Nanobody replacements against a zinc-ribbon 15 domain-containing protein

The starting design is a 121-residue nanobody that sits along a strand of its target, a zinc-ribbon 15 domain-containing protein.

Target sequence: MIFIGSIAQGQKDLGFIQTLICKKCGRYSSVSVFMVYTYFSFFFIPLFKWGKKYYAVSNCCQTTFSIPDEIGKAIARGEAVTLREDDLEIVGTSVSYAHCPDCGFLLSSEYTYCPKCGRKL

Starting design: EVQLVESGGGVVQPGGSLRLSCAASGFLFILFMMSWVRQAPGKGPEWVSAINGIEGTTYYADSVKGRFTISRDNSKNTLYLQMNSLRPEDTALYYCAKDTGDEDQGGSDISSQGTLVTVSS

Numbering is sequential along each chain and follows no antibody scheme. All structures and outcomes here are computed, and none has been confirmed by experiment.

In the binder's first recognition loop, CDR1, L31 and M33 make backbone hydrogen bonds to target Q9. In CDR2, I54 rests on target Y55 and Y59 on target I7. In CDR3, D99 and G101 hydrogen-bond to the target backbone at Q9 and Q11 respectively, while E103 forms a salt bridge with target K49. Each round makes replacements in the working design, the best binder so far, and is judged against it.

Round 1. How does L31V/D102E alter the interaction between binder and target? Result: The predicted interaction is diminished. Beforehand, binder L31 lies against target F34 and T64, and D102 only grazes target Q9 and Y39. The variant cannot be placed reliably. Valine may be too short to fill leucine's space, but either replacement could be responsible.

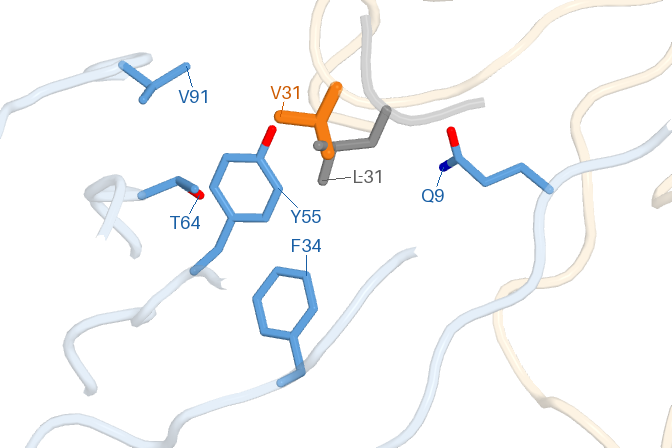
Binder L31V near target Q9, F34 and T64, with the old side chain gray, the new one orange and target residues blue. Throughout, dashed lines are the polar contacts of just the one model drawn; the text goes by what most predictions agree on, which may be fewer bonds.

Round 2. What does I54V/Q105G do to binding? Result: It greatly weakens predicted binding. Binder I54 leans on target Y55, whereas Q105 has no lasting partner, and the new contacts are uncertain. Valine removes just one carbon and glycine may loosen CDR3, but this pair cannot separate their effects.

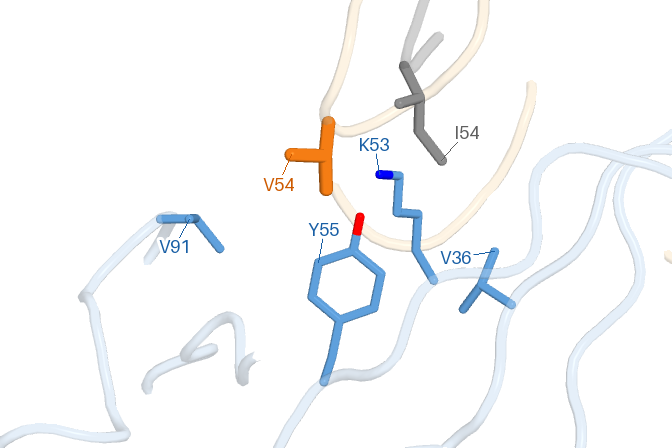
Binder I54V beside target V36, K53, Y55 and V91.

Round 3. I30N/E55G: keep or toss, binding-wise? Result: Toss; modelled binding worsens sharply. Binder I30 only brushes target V91, and E55 makes no consistent contact. Those sparse contacts do not explain so large a loss, and the variant has no dependable placement to examine.

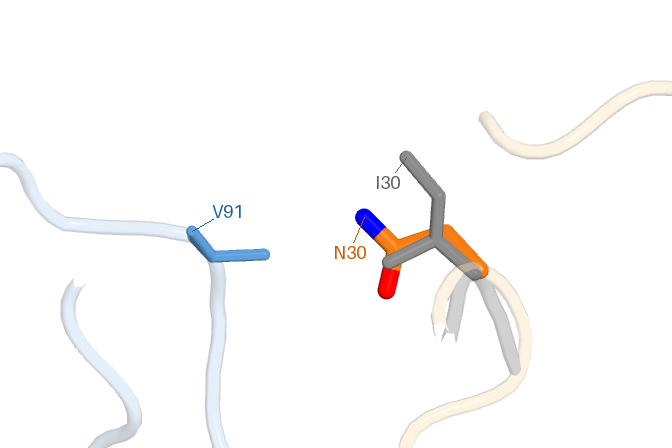
Binder I30N near target V91, with the variant laid onto the earlier design's pose.

Round 4. How does Y59L/G106D alter the way the binder recognises the target? Result: Predicted recognition becomes much worse. Binder Y59 covers target I7 and G106 skims target Y39, but where their replacements lie is unclear. Losing a broad ring may cost packing, and aspartate adds charge to an already acidic CDR3.

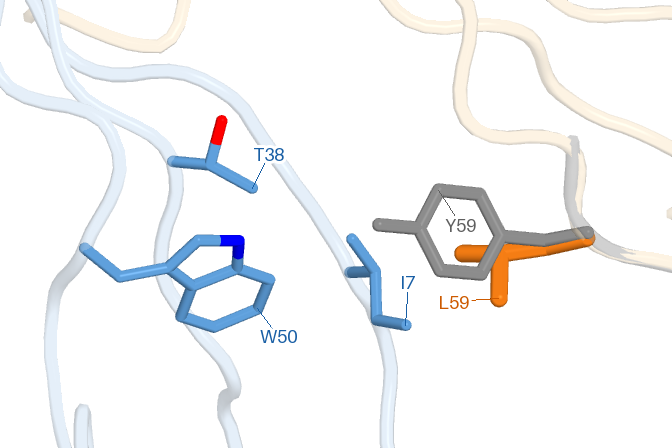
Binder Y59L near target I7, T38 and W50, overlaid on the earlier design's pose.

Round 5. How does the S108Y replacement alter the interaction with the target? Result: The predicted interaction is enhanced, and S108Y joins the working design. Serine at this CDR3 position has no regular partner, whereas tyrosine reaches target F3. In the binder's framework, V37 and P45 also gain contact with F3, and P45 with target M1. The ring probably helps gather the target's hydrophobic N-terminus against the nanobody.

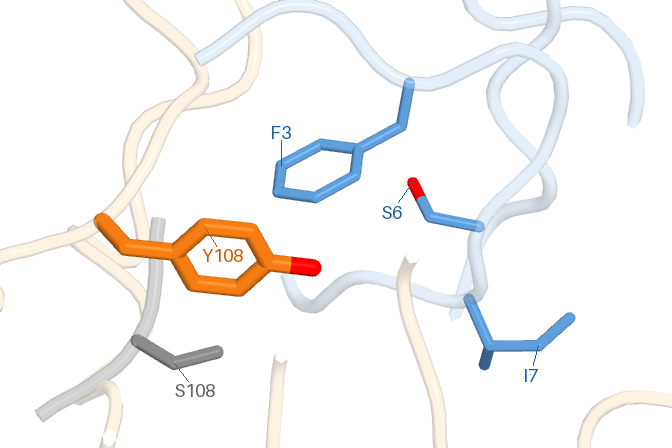
Binder S108Y beside target F3, S6 and I7.

Round 6. What does S35D/E55L do to binding? Result: It is predicted to weaken binding severely. In the working design, binder S35 sits at the edge of target I7, and E55 now meets target K53. No trustworthy arrangement emerges for the variant. Aspartate may put a charge beside a hydrophobic side chain, while leucine removes one that suits lysine.

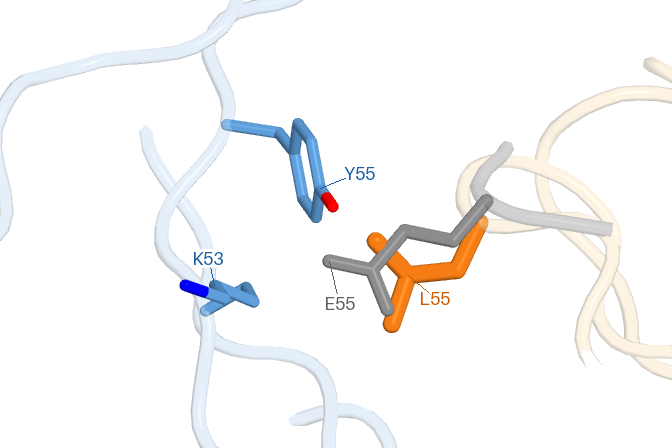
Binder E55L near target K53 and Y55, overlaid on the earlier design's pose.

Round 7. I30L/D102G: keep or toss? Result: Toss; computed binding is far worse. Binder L30 keeps isoleucine's contact with target G92 and adds V91, while position 102 shifts its faint contacts from target Q9 and Y39 to G10, Q11 and Y37. Binder L28, E103 and D104 gain contacts with target V95, K12 and Y37 respectively. However, E103 loses its hydrogen bond to target Y37 and its packing against Y39 and P46, suggesting that a rearranged CDR3 costs more than the additions repay.

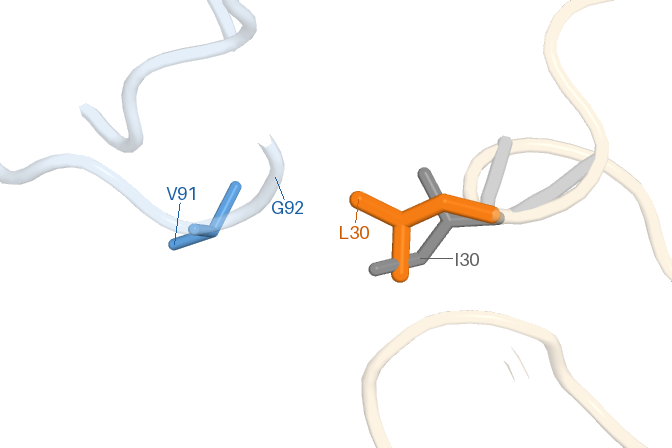
Binder I30L near target V91 and G92, with the old binder laid onto the new pose.

Round 8. How does D102N/Y108F alter recognition of the target? Result: Predicted recognition improves, and both replacements are carried forward. Binder N102 grazes target Q9 and Y39 as aspartate does, and F108 stays on target F3, so the tyrosine hydroxyl appears dispensable. The unchanged contacts do not explain the gain, though a less acidic loop or a more hydrophobic ring could contribute.

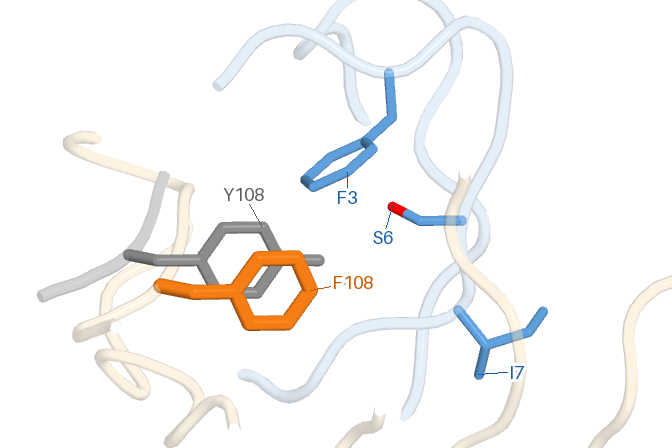
Binder Y108F beside target F3, S6 and I7.

Round 9. How does Y59L/I110L alter the interaction between the two proteins? Result: The modelled interaction is greatly diminished. Binder Y59 now spans target I7, T38 and W50, and I110, at the end of CDR3, rests on target M1. The variant's contacts are unresolved. A second loss involving Y59L suggests that leucine cannot cover the ring's patch, although neither round isolates it.

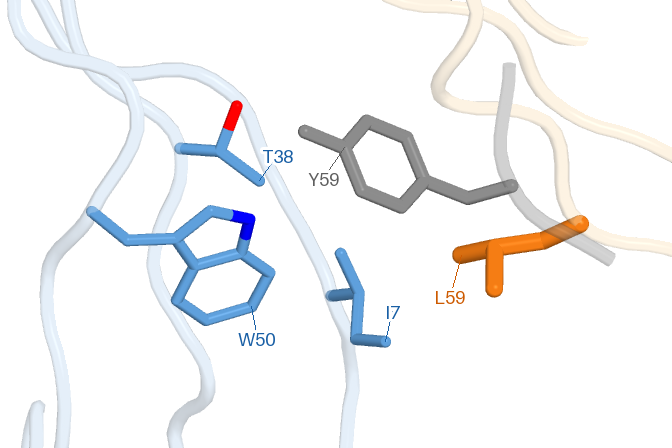
Binder Y59L among target I7, T38 and W50.

Round 10. What does Y59Q/I110R do to binding? Result: It weakens predicted binding drastically, leaving no reliable placement. The same two binder positions now receive polar side chains. Glutamine probably fits target I7 and W50 less well than a ring does, and charged arginine seems a poor partner for target M1.

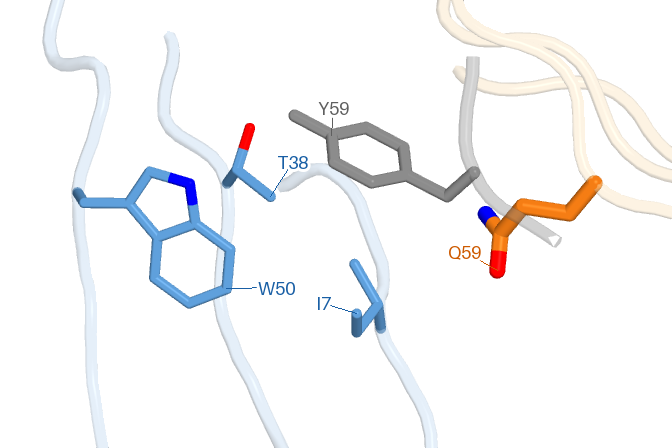
Binder Y59Q among target I7, T38 and W50.

Round 11. Y59W/E103L: keep or toss, binding-wise? Result: Toss; expected binding falls steeply. Binder E103 hydrogen-bonds to target Y37, lies against Y39 and P46, and pairs with K49. Leucine can supply neither the hydrogen bond nor the charge, and tryptophan may crowd the patch that binder Y59 occupies. Without a credible pose, both explanations remain tentative.

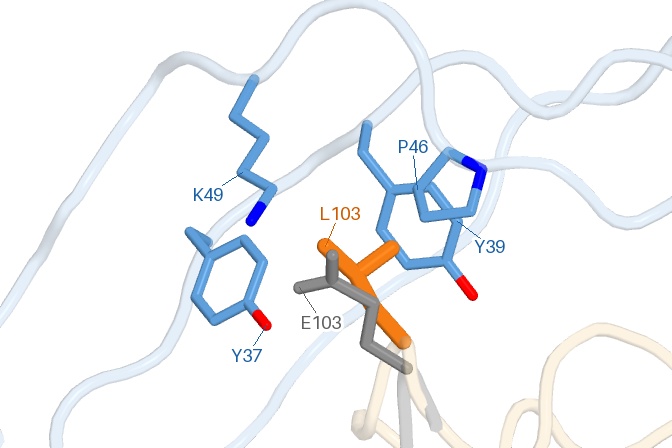
Binder E103L near target Y37, Y39, P46 and K49, overlaid on the earlier design's pose.

Round 12. How does L31Y/E55S alter the way the binder recognises the target? Result: Modelled recognition worsens greatly. Binder L31 now touches target V57 and makes backbone hydrogen bonds to Q9 and Q11. The variant's position is uncertain, but a bulky tyrosine could displace that backbone, and serine lacks the reach and charge that binder E55 offers target K53.

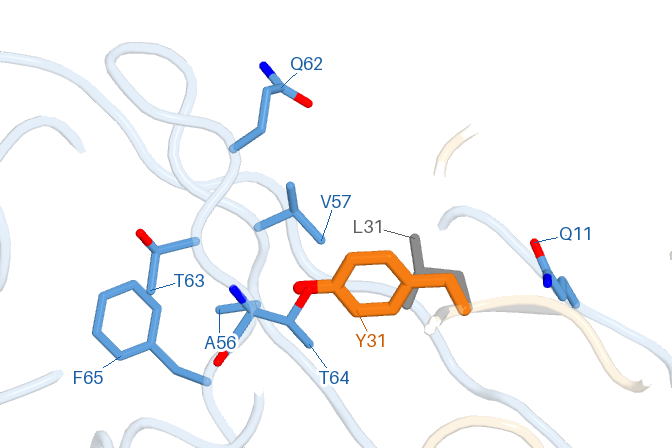
Binder L31Y near target Q11, V57, Q62 and T64, overlaid on the earlier design's pose.

Round 13. How does L31Q/G101S alter the interaction with the target? Result: The predicted interaction is sharply diminished. Both original binder residues hold target Q11 through backbone hydrogen bonds, and the variant settles into no convincing pose. Glutamine may be too polar for leucine's site, or serine may disfavor a backbone shape that glycine permits.

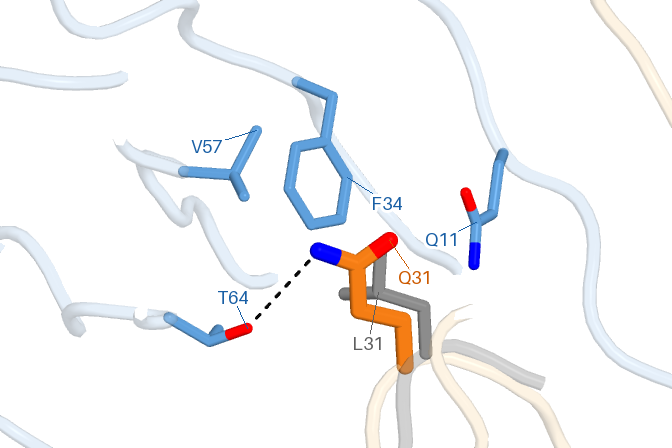
Binder L31Q beside target Q11, F34, V57 and T64.

Round 14. What does E103P/G107R do to binding? Result: It greatly weakens computed binding. Proline cannot reproduce the links from binder E103 to target Y37 and K49, and it restricts the backbone. Binder G107 has no steady partner, but arginine there could reshape CDR3. The new contacts cannot be assigned.

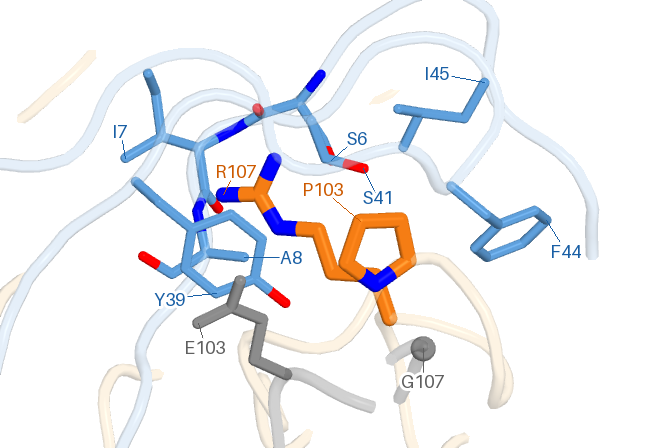
Binder E103P/G107R near target I7, Y39, S41 and F44, overlaid on the earlier design's pose.

Round 15. I54V/Q105Y: keep or toss? Result: Keep; predicted binding improves, and both enter the working design. Binder V54 retains isoleucine's contacts with target Y55 and V91, and Y105 brushes target F44, where glutamine has no stable contact. CDR1 also adjusts: binder G26 pairs backbones with target S96, and L28 gains target V57 and V95 as L31 leaves V57. Valine is evidently tolerated here, so the loss in round 2 may reflect Q105G or the different background.

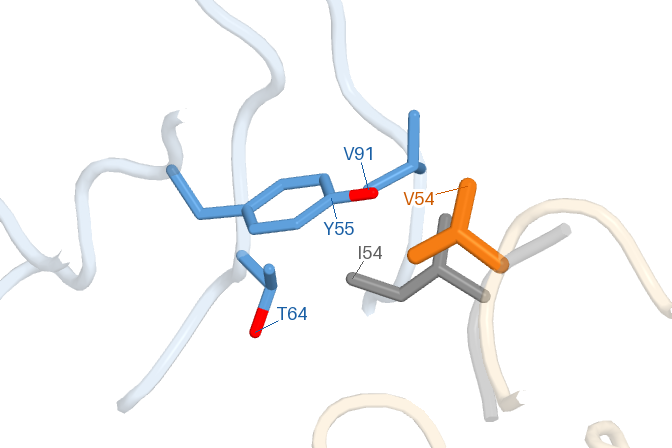
Binder I54V beside target Y55, T64 and V91.

Round 16. How does F32P/A50V alter recognition of the target? Result: Predicted recognition is far worse. Binder V50 meets target I7 more fully than alanine does, but P32 gives up the ring's contact with target Q11 and only skims Q9. Binder L31 loses its hydrogen bond to target Q11, L28 loses target V57, and M33 trades target I7 for T38. Proline plausibly distorts CDR1, though it is not tested alone.

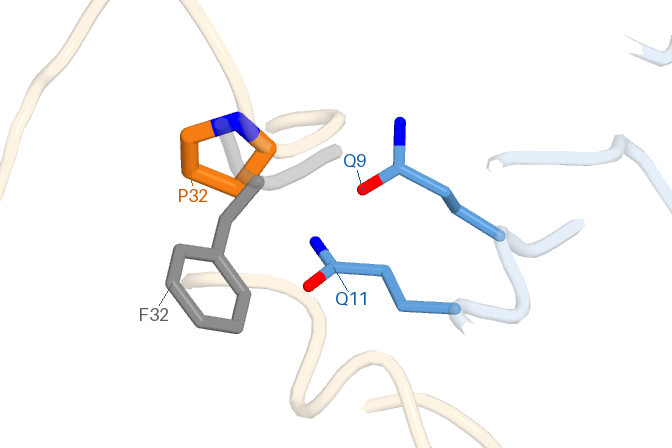
Binder F32P beside target Q9 and Q11.

Round 17. How does the N102Y replacement alter the interaction between binder and target? Result: The computed interaction is greatly diminished, so the working design keeps N102. Both side chains make only glancing contact with target Q9 and Y39, which leaves the loss unexplained. A large ring might interfere with the shape of CDR3 itself.

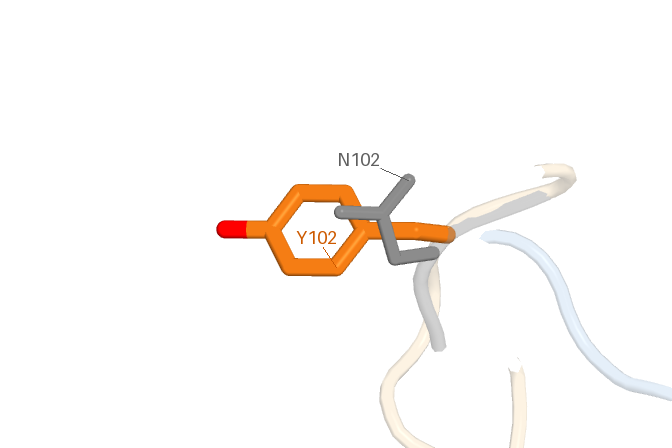
Binder N102Y, with no target residue close enough to be drawn.

The best design overall is that of round 15, carrying I54V/D102N/Q105Y/S108F. It is predicted to bind far better than the starting design, with moderate confidence in the modelled interface.

Final design: EVQLVESGGGVVQPGGSLRLSCAASGFLFILFMMSWVRQAPGKGPEWVSAINGVEGTTYYADSVKGRFTISRDNSKNTLYLQMNSLRPEDTALYYCAKDTGNEDYGGFDISSQGTLVTVSS

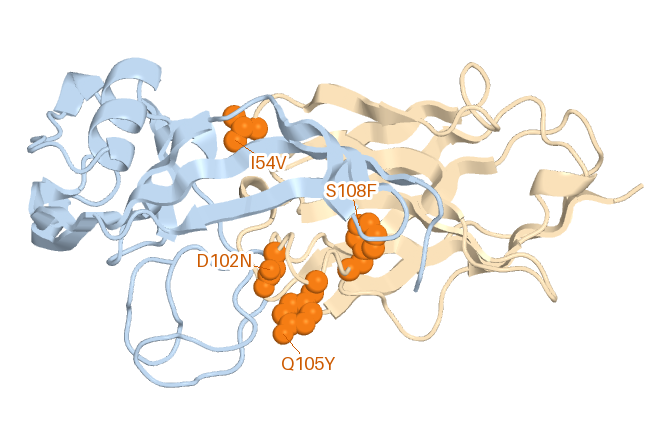
The whole final complex, with the target pale blue, the binder pale orange and the side chains that differ from the start as orange spheres.

The predictions favor a binder that grips the target strand from I7 to Q11 through hydrogen bonds from binder L31, M33, D99 and G101, supported by the ring of F32. Around this core they favor hydrophobic cover: an aromatic side chain at binder 108 for target F3, tyrosine at 59 for target I7, T38 and W50, and aliphatic side chains at 31, 54 and 110. Glutamates at binder 55 and 103 complement target K53 and K49. Most of these preferences are inferred from paired replacements, and only those at 108 and 102 have support from a single one.

The predictions disfavor tyrosine at binder 102 and, less directly, proline at 32 or 103, new glycines in the loops, and charges beside the target's hydrophobic M1 and I7. They favor adding hydrophobic contact at the edges of the site while preserving the loop shapes that hold the central strand.